# Nanobody mutations against a Cellvibrio Xre-like antitoxin domain

Target, an antitoxin Xre-like helix-turn-helix domain-containing protein from Cellvibrio (possibly one domain of it): MSLLAATIKQQSSSAFTPEHARAALQWLHKMSGADYWNLAVEEQAELLGGIPKRTYHEWKRRALAGEAVELSRDTLERLSLLLGIAKALQIIAPAERAELAYRWFTTPNQNPVFQGLSPKDYAIARGSIEALYTVRRYYDAARG

Starting nanobody (VHH): EVQLVESGGGLVQAGGSLRLSCVASGISISGMTMAWYRQPPGNERDWVATIFRDTTRYADSVKGRFTVSRDNAKNTLYLQMNSLEPEDTATYYCWDMRRDIWGQGTLVTVSS

The predicted pose of the binder on its target:
């Protein structure tokens, strides 16, 4: 069983371990690449609650080195929301246009709730965890 | 104390122009996402414009007529309103999106 699959299962049970935190950080690092969400380090840190840049670099270093990382409940909840958004987008993207699953998060969205911004930029601009719930709920509704 | 204070509203004839100002005190708006909203009489607040980093976005009803800008040295957000129409009549508010701080509003009345 992959550590990512265990992280997803743990998300539904509300108990997180440092190993699940490590896997989620590794996942976010991959998703931040140019072929996916193409997130700057600053944007990653903002999505996780405005984490100081130095602190976030240390978390990533430890996670990529295979070390366990302890994260706050707020940070874990934000990671869980980002995983859920990514999964919802993967479900709604047409099979022949799989790249849309990545672009929709970072492309300006015409729905008025996003105020002319992409869902990513809306979440960063608001800064609150409620903004991530708004994005998650939007994509959950889109998939039916 | 933290405040956003709008000014520059008033009575103007259709086709005219106004520039609204939103002066921030107690906080810096440099690099912050700021927005303008308006509330027509008897109606809900409507989004008008957003400034995010160096990018601006506009509601369709004002696109091409309104311009949002920021002067970091004066800690002031502006809304330049050209080719005003009677349906632009509203109280205009500025908003700091991250801090969830609203100004008190400035009334714009456009007569035909």
């Amino acid at each position: 069983m992959s550590l990512l699959a265990a992280t997803i299962k743990q998300q539904s049970s509300s108990a997180f371990t440092p190993e699940h935190a490590r896997a989620a950080l590794q996942w976010l690092h991959k998703m931040s690449g140019a072929d996916y969400w193409n997130l700057a380090v600053e944007e990653q840190a903002e999505l996780l609650g405005g984490i100081p840049k130095r602190t976030y670099h240390e978390w990533k270093r430890r996670a990529l080195a295979g070390e366990a990382v302890e994260l706050s409940r707020d940070t874990l909840e934000r990671l869980s929301l980002l995983l859920g958004i990514a999964k919802a987008l993967q479900i709604i993207a047409p099979a022949e246009r799989a790249e849309l699953a990545y672009r929709w998060f970072t492309t300006p969205n015409q729905n008025p709730v996003f105020q002319g911004l992409s869902p990513k930029d809306y979440a960063i601009a608001r800064g609150s965890i409620e903004a991530l719930y708004t994005v998650r709920r939007y994509y959950d509704a889109a998939r039916g | 104390e933290v405040q956003l204070v709008e000014s520059g509203g008033g009575l103007v004839q259709a086709g005219g122009s106004l520039r609204l100002s939103c002066v921030a005190s107690g906080i810096s708006i440099s690099g912050m996402t700021m927005a303008w909203y308006r509330q027509p009489p008897g109606n809900e607040r409507d989004w008008v414009a957003t400034i995010f980093r160096d990018t601006t976005r506009y509601a369709d009803s004002v696109k091409g007529r309104f311009t949002v800008s920021r002067d970091n040295a004066k800690n002031t957000l502006y809304l330049q309103m050209n080719s005003l129409e009677p349906e632009d009549t509203a109280t205009y508010y500025c908003w700091d999106m991250r801090r969830d701080i609203w100004g008190q509003g400035t009334l714009v009345t456009v007569s035909s």

The site centered on target Q115, G116 and L117 in a loop and on the helical stretch from D121 to R126, with E43 and E46 contributed by an earlier part of the chain. Residues are numbered sequentially along each chain, not by an antibody scheme.

All structures and binding outcomes here were computed, and none was measured. Each design added one nanobody mutation to the parent, meaning the best design up to that point.

## R53L

R53, in CDR2 of the starting nanobody, formed a salt bridge with target E43. The R53L variant showed reduced predicted binding, and the starting design remained the parent. The complex could not be modelled with confidence. Leucine cannot pair with a carboxylate, so losing the salt bridge was a plausible cause.

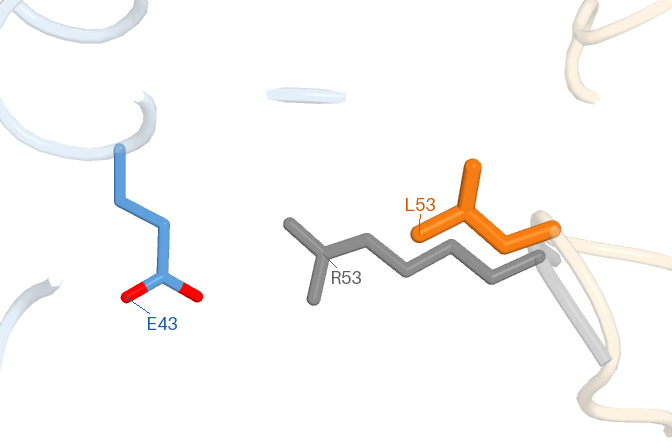
R53L near target E43, with the old side chain in gray, the new one in orange and target residues in blue. Only one of the repeated predictions is pictured each time, with dashes for its possible hydrogen bonds; a bond that most other predictions lack is treated as absent in the text.

## F52R

F52, in CDR2, lay against target L117, D121 and A125. Arginine here seemed to hurt predicted binding and was not kept. No reliable pose emerged. Although target D121 offered a possible charge partner, the patch is partly nonpolar and may have suited a charged side chain poorly.

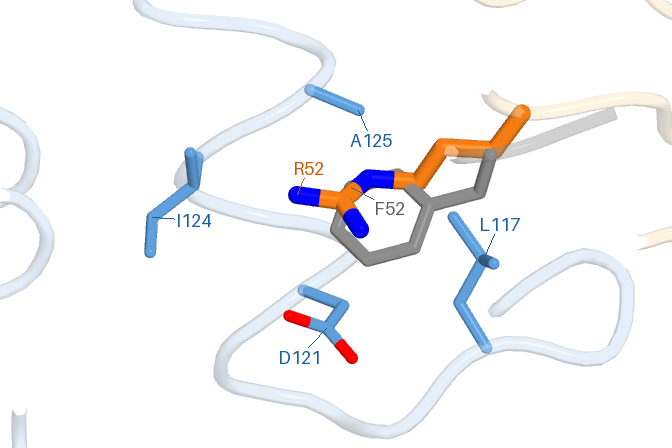
F52R with target L117, D121, I124 and A125.

## W95L

W95, in CDR3, rested against target R126. In the prediction, W95L made little difference to binding, and the parent was retained. L95 only grazed target Q115. Elsewhere, nanobody M97 gained contact with target L117, while nanobody R53 came near the like charge of target K120. The tryptophan apparently contributed little, or these shifts offset its loss.

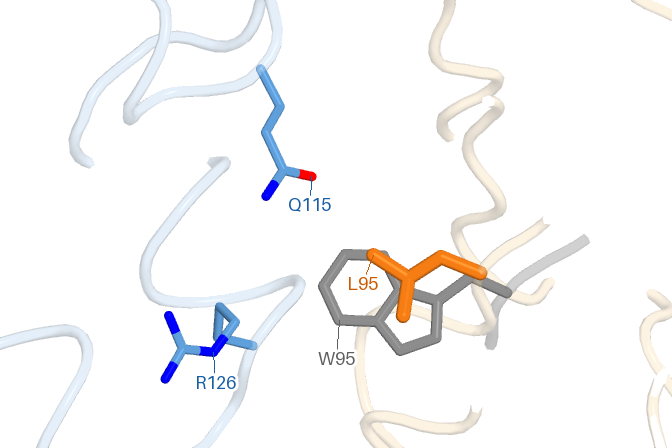
W95L with target Q115 and R126.

## W95E

This design replaced the same tryptophan, still lying against target R126, with glutamate. It was predicted to bind far more strongly and became the parent. E95 formed a salt bridge with target R126 and a hydrogen bond to target Q115. Nanobody D100 also paired with that arginine, while F52 lost contact with target A125. The gain probably came from giving two polar target side chains a complementary partner, which neither tryptophan nor leucine had supplied.

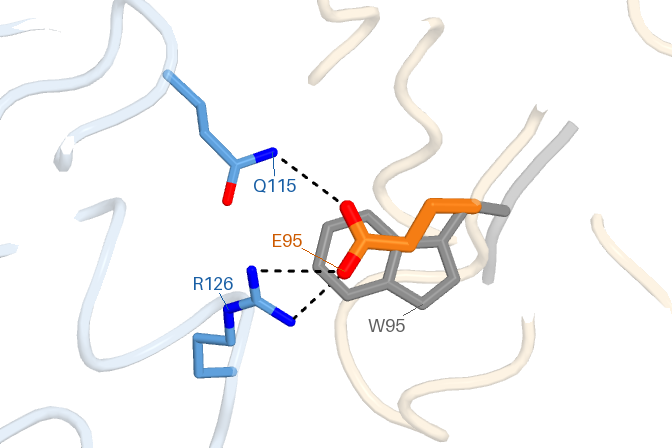
W95E with target Q115 and R126.

## F52M

In the W95E parent, F52 touched target L117 and D121. The F52M variant showed improved predicted binding and was carried forward. M52 kept both contacts and reached target I124. Nanobody W47 also gained a hydrogen bond to the backbone of target Q115, and M97 met target A125. A flexible nonpolar chain may have fitted this surface better than a rigid ring, letting its neighbors settle.

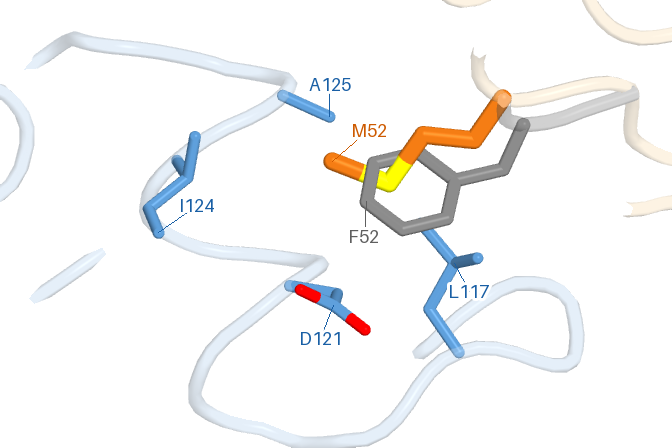
F52M with target L117, D121, I124 and A125.

## R98W

R98, in CDR3, formed a salt bridge with target E46, hydrogen-bonded to the backbone of target I124 and A125, and lay against G127. Tryptophan here badly hurt predicted binding and was dropped. W98 touched target A125 and R126 and made a backbone-to-backbone hydrogen bond with A125, but the links to E46 and I124 were gone. Added bulk apparently could not replace arginine's charge and hydrogen-bond donors.

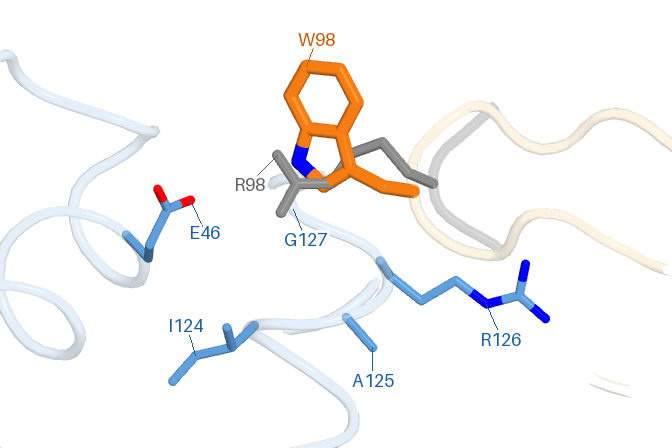
R98W with target E46, I124, A125, R126 and G127.

## E95T

E95 linked the nanobody to target Q115 by a hydrogen bond and to R126 by a salt bridge. E95T was a large loss for predicted binding, so glutamate stayed. The variant had no dependable pose. Threonine can hydrogen-bond, but it is short and uncharged, which suggested that polarity alone was insufficient.

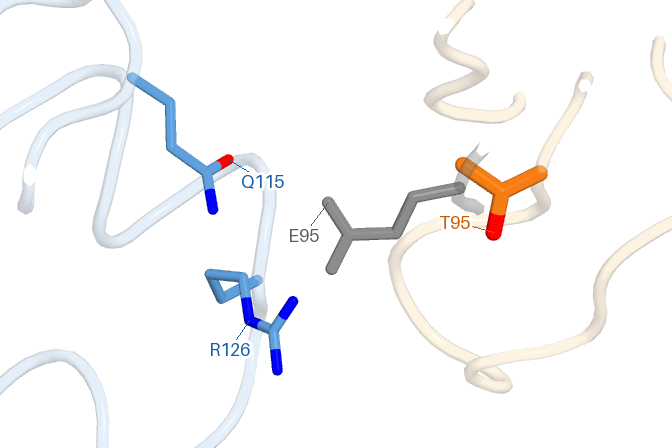
E95T with target Q115 and R126.

## R98V

Valine was next tried in place of R98, which paired with target E46 and contacted I124, A125 and G127. This binder was predicted to bind far more weakly than the parent and was set aside. Its placement on the target was uncertain. With both a large and a small nonpolar replacement faring poorly, arginine's long reach and polar tip were probably what mattered.

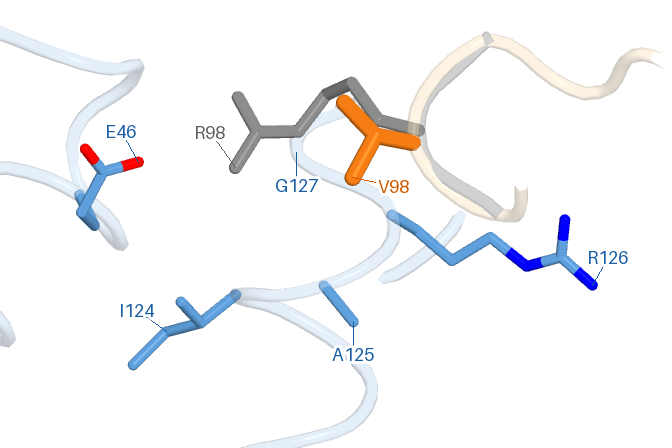
R98V, laid onto the parent's pose, with target E46, I124, A125, R126 and G127.

## M52A

M52 covered target L117, D121 and I124. The M52A variant showed greatly reduced predicted binding, and methionine was retained. A52 made no consistent contact with the target, and both W47 and E95 of the nanobody lost their hydrogen bonds to target Q115. Alanine was probably too short to fill the patch, and the loosening appeared to spread beyond the mutated position.

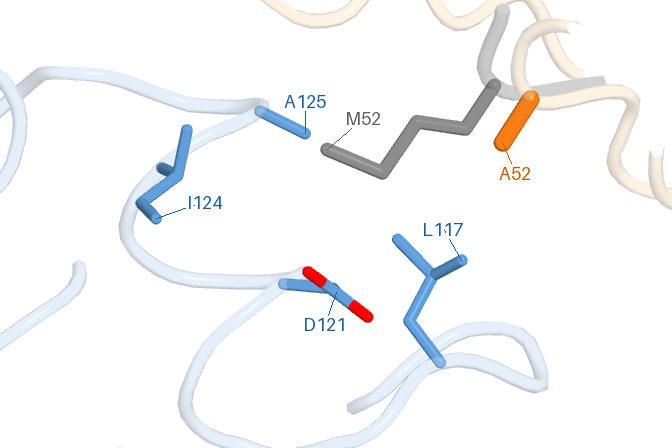
M52A with target L117, D121, I124 and A125.

## R57Y

In the W95E+F52M parent, R57 of CDR2 lay against target G116, without the backbone hydrogen bond it had made at the start. Tyrosine seemed to help predicted binding, and this design became the parent. Y57 touched both G116 and L117 of the target. Glycine leaves the loop backbone exposed, and a flat ring may have covered it and the adjacent leucine particularly well.

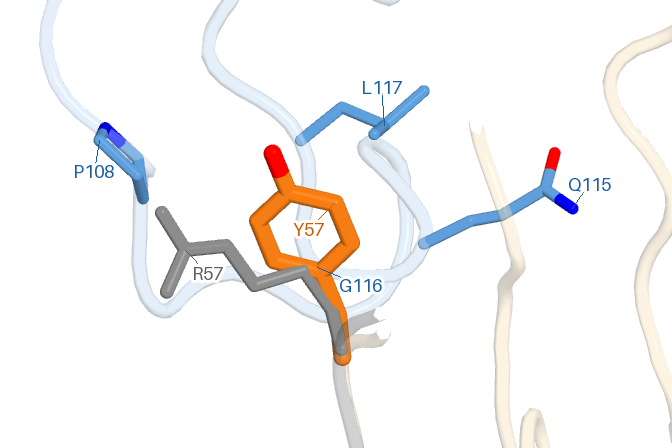
R57Y with target P108, Q115, G116 and L117.

## A35L

A35, in CDR1, only brushed target Q115. The prediction counted A35L as a loss for binding, and it was not adopted. L35 did press against target Q115, but nanobody Y37 and M97 lost their packing on that residue, and E95 lost its hydrogen bond to it. The larger side chain likely crowded the space around the glutamine, trading several interactions for one.

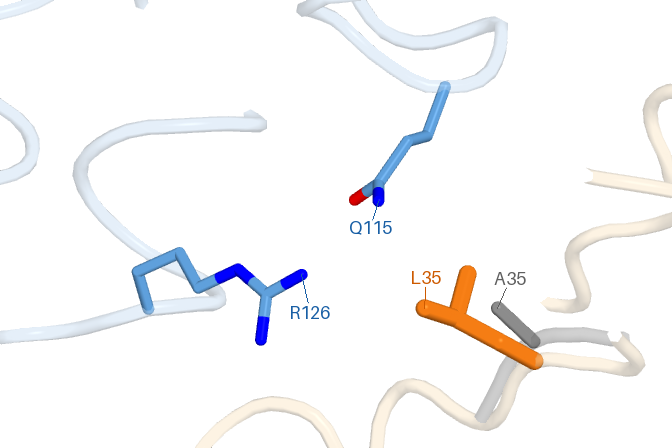
A35L with target Q115 and R126.

## A35G

Here glycine removed the methyl group of A35, along with its light touch on target Q115. This binder was predicted to bind more weakly than the parent, so alanine stayed. G35 had no lasting target contact, and the hydrogen bond from nanobody E95 to target Q115 disappeared again. Alanine may have been just large enough to support that arrangement without crowding it.

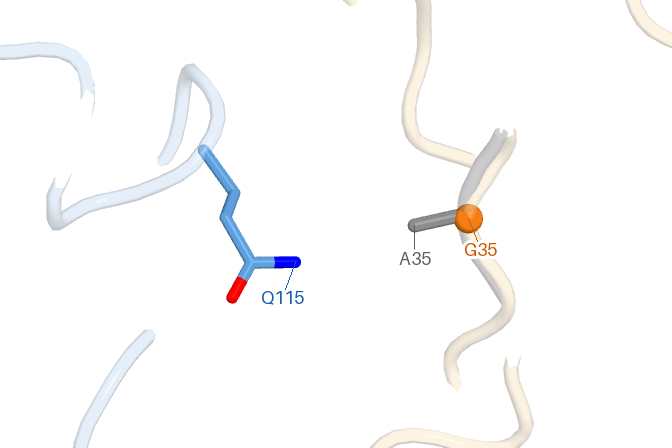
A35G with target Q115.

## Y57M

Y57 lay across target G116 and L117. The Y57M variant showed much weaker predicted binding and was discarded. M57 touched the same two residues, so the contacts did not explain the drop. The ring's shape or rigidity may have mattered, since flexible arginine had also done less well than tyrosine.

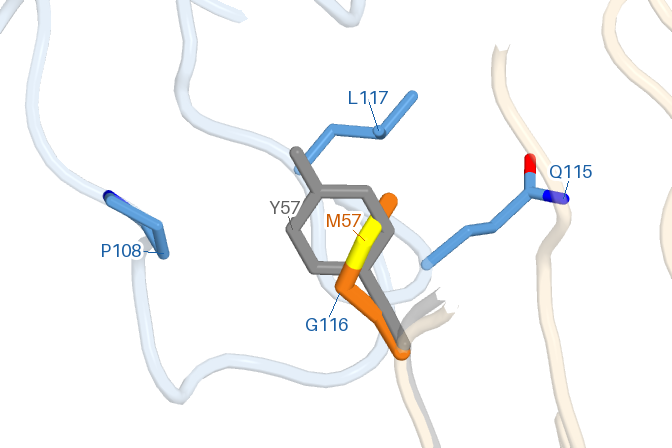
Y57M with target P108, Q115, G116 and L117.

## E95W

This mutation restored the original tryptophan in place of E95, the partner of target Q115 and R126. It hurt predicted binding severely, and the parent was unchanged. W95 rested against target R126 but made neither polar interaction. Nanobody D100 lost its salt bridge to R126 too, and M97 lost contact with target Q115. Glutamate thus appeared to remain important even with M52 and Y57 present.

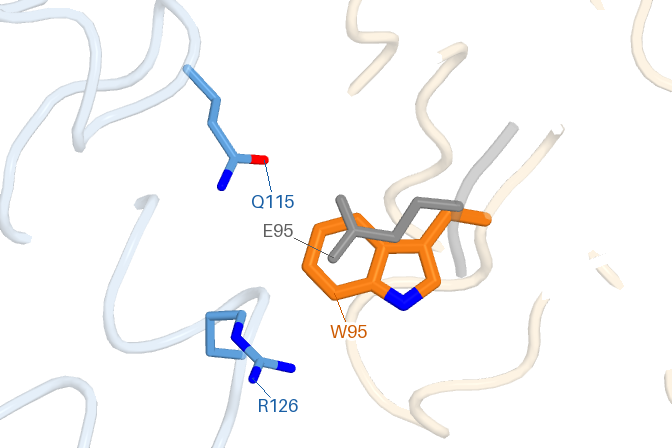
E95W with target Q115 and R126.

## Y57P

Proline replaced Y57, whose ring covered target G116 and L117. Y57P was a loss for predicted binding and was not kept. P57 still touched target G116 but no longer reached L117, consistent with its small, nonaromatic ring covering less of the loop. It nevertheless cost less than methionine, which had kept both contacts, so contact alone was a poor guide here.

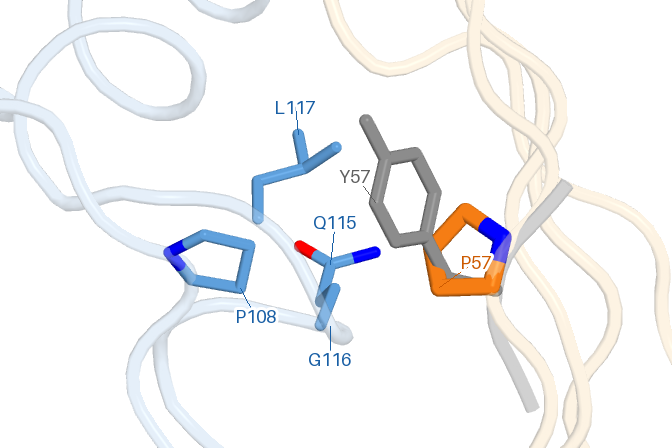
Y57P with target P108, Q115, G116 and L117.

## W95E+F52M+R57Y

The best design overall carried W95E+F52M+R57Y. It was predicted to bind far better than the starting nanobody, and its interface was modelled with confidence.

Final sequence: EVQLVESGGGLVQAGGSLRLSCVASGISISGMTMAWYRQPPGNERDWVATIMRDTTYYADSVKGRFTVSRDNAKNTLYLQMNSLEPEDTATYYCEDMRRDIWGQGTLVTVSS

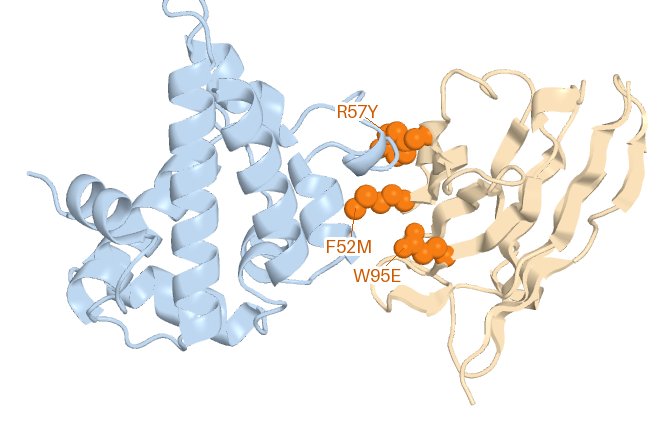
The whole final complex, with the target in pale blue, the nanobody in pale orange and the side chains that differ from the start as orange spheres.

## What the target wants from a binder

The predictions favored two charged anchors in CDR3. Glutamate at nanobody position 95 joined target Q115 and R126, with D100 as a second partner for the arginine. Arginine at position 98 paired with target E46 and hydrogen-bonded to the backbone of I124 and A125. Every uncharged residue tried at either position did much worse.

In CDR2, the predictions favored shape-matched packing: a long, flexible nonpolar side chain at 52 against target L117 and D121, and tyrosine's flat ring at 57 over G116 and L117. Arginine was preferred to leucine at 53 in the starting design, although its salt bridge to target E43 was absent from the final interface.

Target Q115 was surrounded by nanobody Y37, W47, T50, E95 and M97, and the predictions favored alanine beside them at 35. Y37, W47, T50 and M97 were never mutated, nor were D100 and T33 (which touched target A125), so their roles rested on modelled contacts alone.

The changes to avoid, by these predictions, were removing the charge at 95 or 98, placing arginine or alanine at 52, giving up the aromatic ring at 57, and making position 35 either larger or smaller.